# Mutational analysis of a minibinder against a phage head-tail adapter protein

A binding site that mixes exposed hydrocarbon with charge poses a chemical problem: a partner must cover the nonpolar surface while compensating the polar groups it takes out of water. The head-tail adapter protein of a Bacillus phage presents such a site. Its strands carry L35, L59 and L91 alongside the basic K57 and R84, while nearby loops add Y3, Y86, R61 and K88.

The target sequence, possibly one domain of the protein, is: MRYDEKVEYLAIEYVTNEMNDKIPIEKPIGVFDSLLTPFSLQETQVYGASYTKTNVKVLCRDPQSFNARILKVENQKYEILEKRDYKKVFLFICKKVVGKNVNSN

The starting design, a 77-residue minibinder, is: NNPKTAVEIFVEVVKELTKKYPDDEDFVEDAESAAFVAKDNNMSASRLLDSARFMMADHEDREEEFISLFKEKVAQQ

Nothing here is measured in a laboratory: the structures and the verdict on each mutation are computed predictions.

The binder meets the target mainly through its second and third helices. Every mutation is made in the binder, on the best design so far, and is judged against that design.

## Trial 1: V37T

V37T, in the second helix, is predicted to be strongly deleterious. The valine rests against target L59 and Y86, whereas the threonine variant has no reliably modelled binding mode. The two side chains are similar in shape, so the likely cost is a hydroxyl replacing a methyl in nonpolar surroundings. V37 stays.

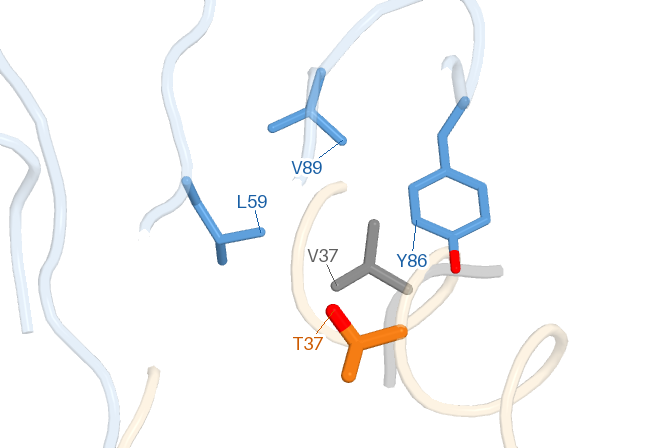
V37T near target L59, Y86 and V89, with the old side chain in gray, the new one in orange and target residues in blue. Each close-up shows one of several predicted models, with close polar atoms joined by dashes; only those that persist from model to model count as bonds in the text.

## Trial 2: F54N

F54N, in the third helix, underperforms by a wide margin in silico. The phenyl ring lies against a broad patch formed by target D4, D33, S34, L35, L59, C60 and R61. With asparagine, the complex cannot be modelled with confidence, presumably because a small polar amide leaves much of this patch uncovered. F54 is retained.

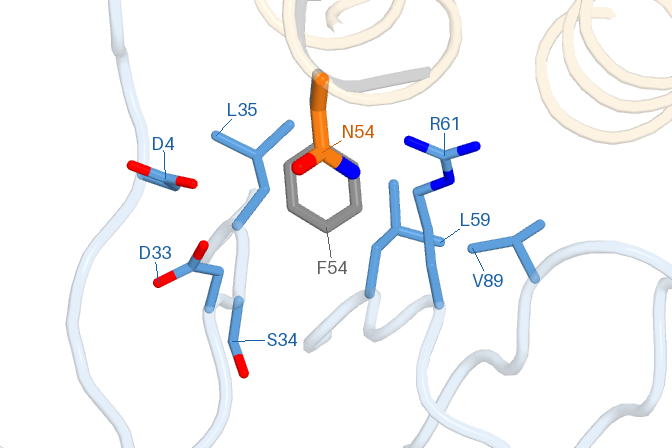
F54N, laid onto the earlier design's pose, with target D4, D33, S34, L35, L59, R61 and V89.

## Trial 3: R53K

R53K, also in the third helix, is predicted to be neutral. Arginine and lysine both lean on target Y3, and each offers a long aliphatic stem and a positive charge. The guanidinium group itself appears dispensable, but the mutation is not adopted.

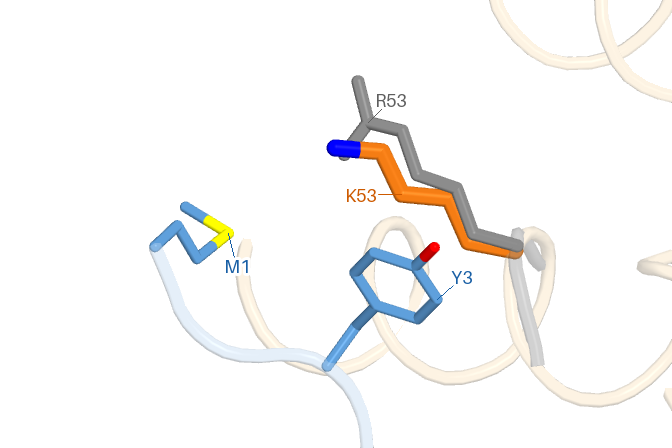
R53K beside target M1 and Y3.

## Trial 4: N41H

The calculation is indifferent to N41H, at the end of the second helix. The asparagine forms hydrogen bonds with target K57, R84 and Y86. Histidine keeps those to K57 and Y86, loses the one to R84, and brings its ring against K57 and L91. The added packing may offset the lost bond. N41 remains.

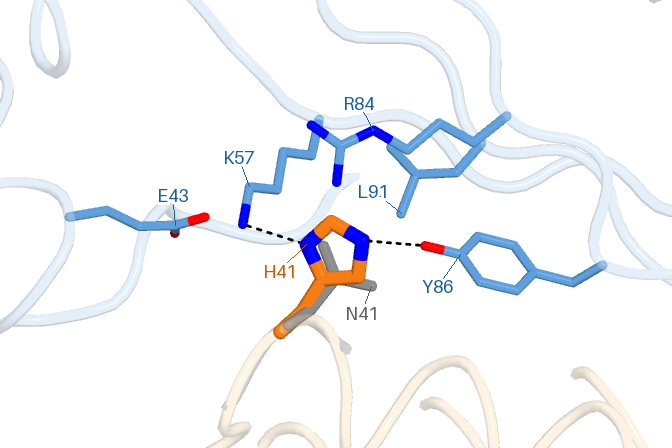
N41H among target E43, K57, R84, Y86 and L91.

## Trial 5: N42H

N42H, in the loop between the two helices, is favored by the calculation. Asparagine makes a hydrogen bond to target Q42; histidine preserves it and also packs against that glutamine. Combining polar atoms with a flat ring plausibly accounts for the gain, even though binder R47 loses its contact with target T37. This variant becomes the best design so far.

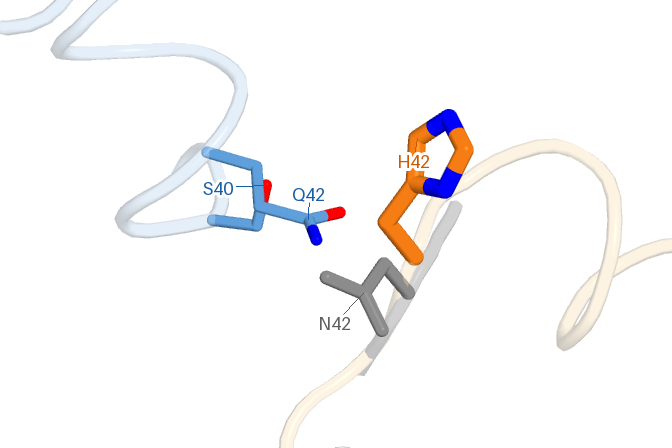
N42H next to target S40 and Q42.

## Trial 6: S33A

S33A, in the second helix, is predicted to be deleterious. The serine hydrogen-bonds to the target backbone at Y86 and K88 and also lies against K88. Alanine preserves only the packing, which suggests that the hydroxyl helps fasten this target loop to the helix. S33 is kept.

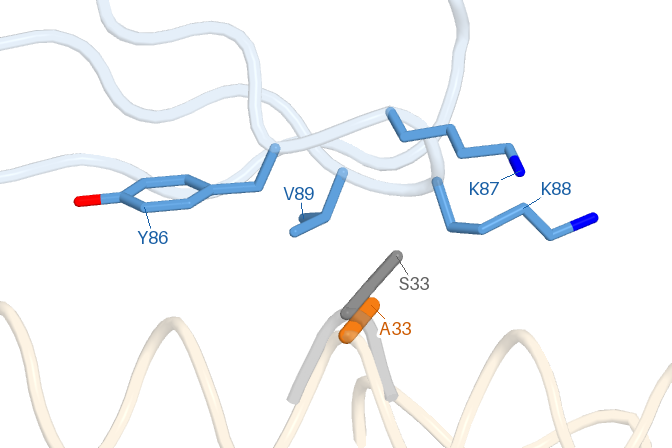
S33A against the target loop of Y86, K87, K88 and V89.

## Trial 7: F36A

F36A, one helical turn further on, outperforms the best design so far in silico. Alanine still touches target Y86, as the phenylalanine does, and binder V37 recovers the contact with target L59 seen in the starting design. One reading is that the bulky ring keeps the helix from seating closely. The mutation is carried forward with N42H.

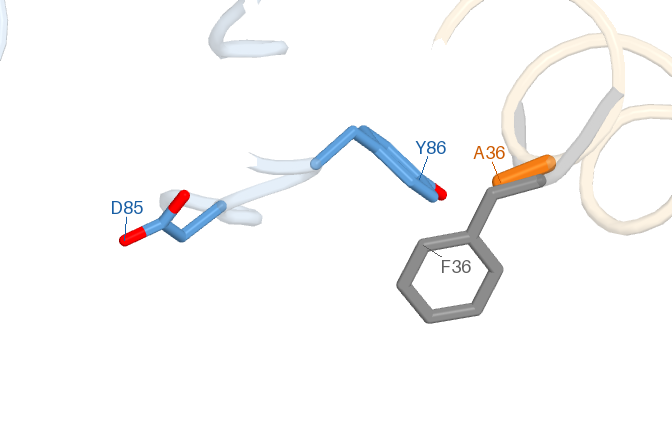
F36A beside target D85 and Y86.

## Trial 8: F54R

F54R is strongly disfavored by the calculation. In the best design so far, F54 covers its original patch, reaches target Y3 and makes a hydrogen bond involving backbone with target R61. The arginine variant yields no dependable complex. A flexible, charged side chain is probably a poor cover for target L35 and L59, and it may also repel R61. F54 stays.

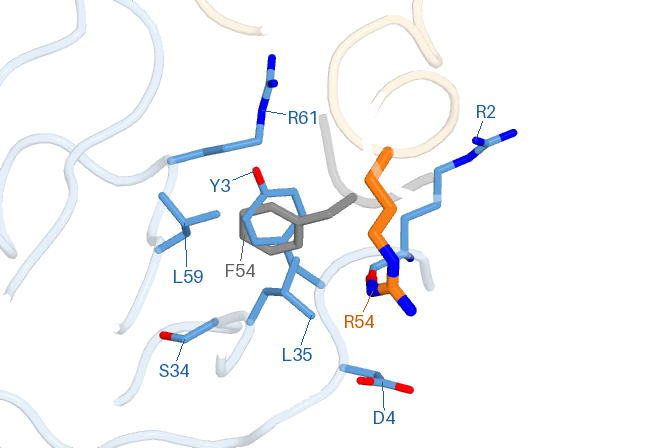
F54R with target R2, Y3, D4, S34, L35, L59 and R61.

## Trial 9: D50L

D50L, in the third helix, makes no appreciable difference in silico. The aspartate touches target L35, while leucine touches target Y3 instead. Exchanging one contact for another seems to gain nothing despite the added hydrophobicity, and D50 is retained.

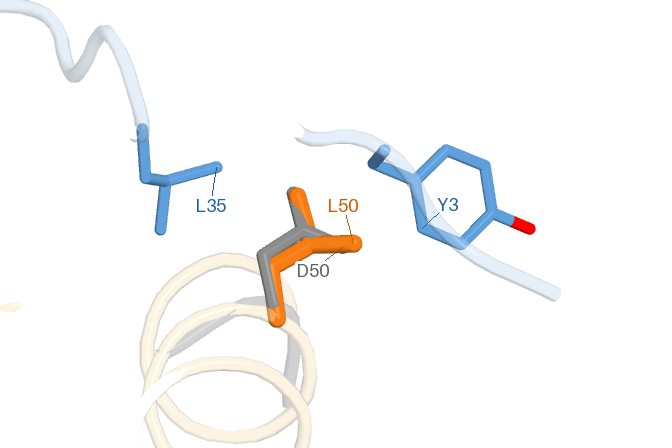
D50L near target Y3 and L35.

## Trial 10: F54W

F54W underperforms in silico, though less severely than the earlier mutations at this position. Tryptophan keeps most of the phenylalanine's contacts and adds target V89, but gives up target Y3 and D33. The backbone hydrogen bond with target R61 passes to binder M55, and binder D50 loses target L35. An aromatic ring thus seems to suit the patch, but the larger indole apparently shifts the fit. F54 remains.

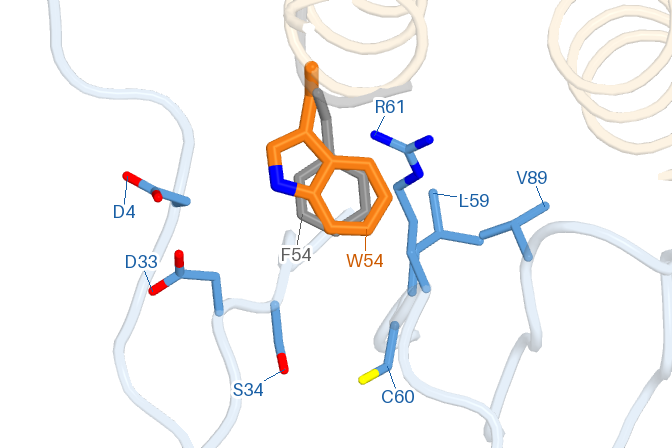
F54W with target D4, D33, S34, L59, C60, R61 and V89.

## Trial 11: D40W

D40W, in the second helix, is predicted to be highly deleterious. Aspartate both rests against target Y86 and hydrogen-bonds to it, whereas tryptophan only rests against it. The lost bond, the added bulk and the removal of negative charge near a basic surface could each contribute, and this trial cannot separate them. D40 is kept.

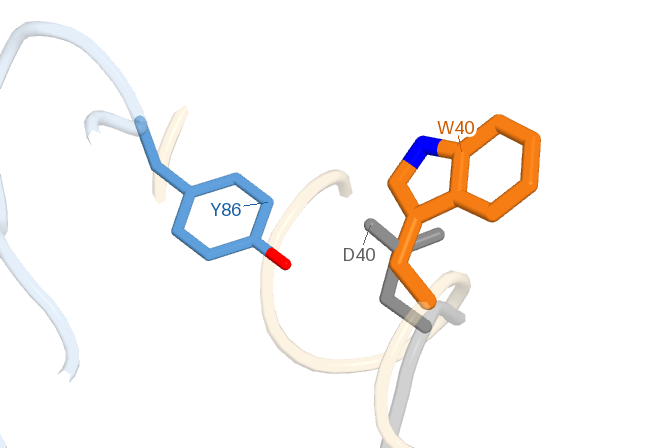
D40W beside target Y86.

## Trial 12: S51L

S51L, in the third helix, is predicted to be beneficial. Serine and leucine alike only graze target L35 and L59, so direct contacts do not explain the gain. Elsewhere, binder M55 picks up a contact with target K88. Leucine may stabilize the helix or adjust how it sits on the target. It joins H42 and A36 in the best design so far.

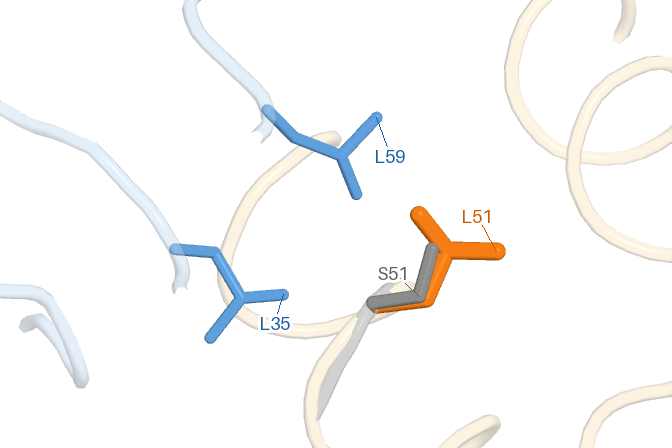
S51L near target L35 and L59.

## Trial 13: L48A

L48A, a turn earlier in the same helix, is heavily disfavored by the calculation. Neither residue makes a persistent contact with the target, yet the variant docks differently. The leucine probably supports the binder's own fold, holding the interface helices in position. L48 stays.

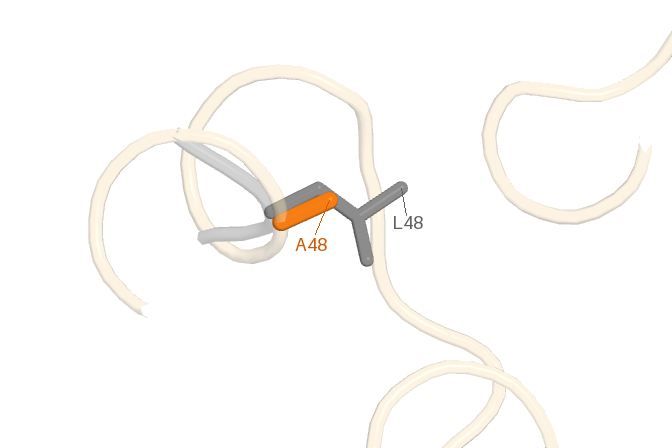
L48A, with the old binder laid onto the new pose and no target residue close enough to be drawn.

## Trial 14: D50N

D50N is neutral in silico. The amide touches target L35 just as the carboxylate does, and binder D30 regains a salt bridge with target R61 without a net benefit. Together with D50L, this suggests that position 50 does not need its charge. The mutation is not adopted.

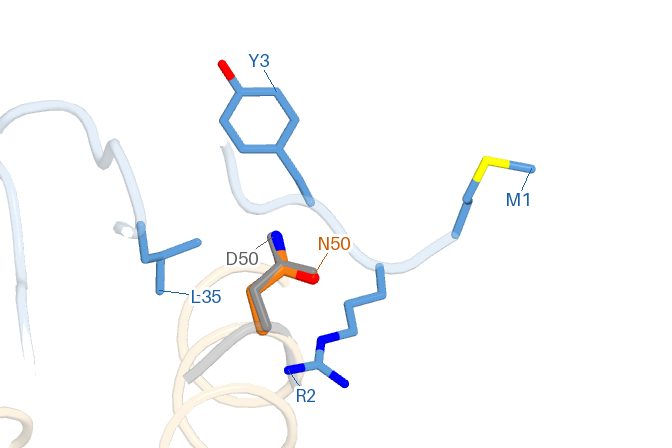
D50N with target M1, R2, Y3 and L35.

## Trial 15: K39E

The calculation neither favors nor disfavors K39E, a charge reversal in the second helix. Neither side chain engages the target consistently, which probably explains the tolerance. Binder H42 loses its packing against target Q42 at no evident cost, a caution against crediting that contact alone for the gain from N42H. K39 is retained.

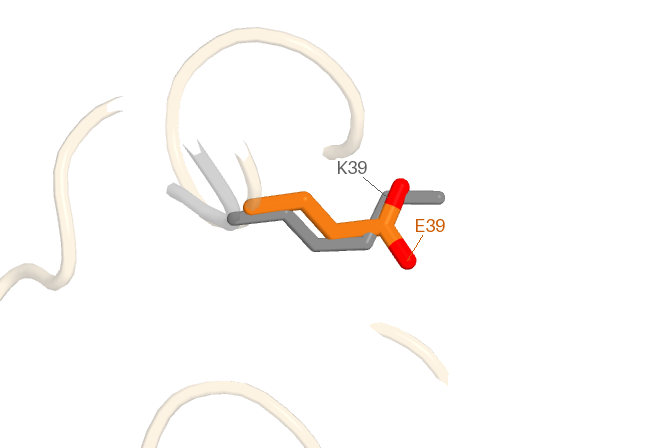
K39E, with no target residue close enough to be drawn.

## Trial 16: H42Y

H42Y is predicted to be neutral. Histidine hydrogen-bonds to target Q42 and lies against it; tyrosine loses the bond but spreads across target Q42 and E43. Wider coverage may compensate for the missing polar interaction, so either ring appears acceptable. H42 remains.

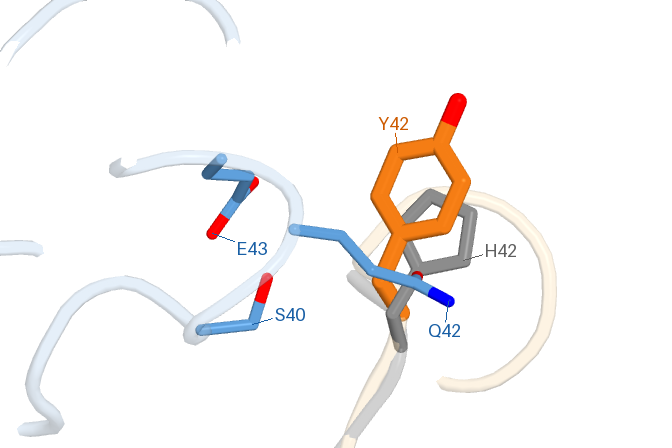
H42Y next to target S40, Q42 and E43.

## The resulting design

The best design overall carries N42H, F36A and S51L. It far outperforms the starting design in silico, and its interface is predicted with confidence.

Its sequence is: NNPKTAVEIFVEVVKELTKKYPDDEDFVEDAESAAAVAKDNHMSASRLLDLARFMMADHEDREEEFISLFKEKVAQQ

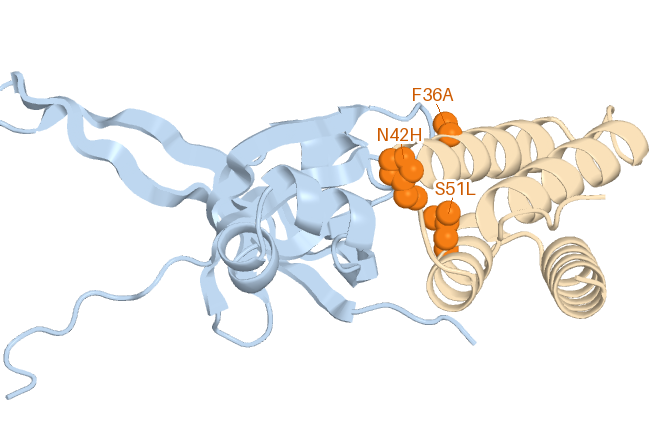
The whole final complex, with the target in pale blue, the binder in pale orange and the side chains that differ from the start as orange spheres.

## What this target wants from a binder

The predictions favor a nonpolar center with well-placed polar groups around it. At the center, binder position 54 needs an aromatic ring, preferably phenylalanine, over the patch around target L35, L59 and R61. Position 37 needs a nonpolar side chain such as valine against target L59 and Y86.

Around the target loop bearing Y86, the calculation favors small hydrogen-bonding residues, serine at binder position 33 and aspartate at 40, with alanine preferred to phenylalanine at 36. Asparagine and histidine both serve at 41, and a histidine or tyrosine ring suits 42, facing target Q42. Binder E29 and D30 form modelled salt bridges with target K88, as binder D58 does with target R61, although none of these acids is tested by mutation.

Leucine is favored at binder positions 48 and 51, probably for structural reasons, while positions 39, 50 and 53 tolerate the substitutions tried. The changes to avoid, according to the predictions, are polar or charged residues at 37 and 54, a larger ring at 54, loss of the hydroxyl at 33, tryptophan at 40, and truncation of L48, which matters despite having no lasting contact with the target.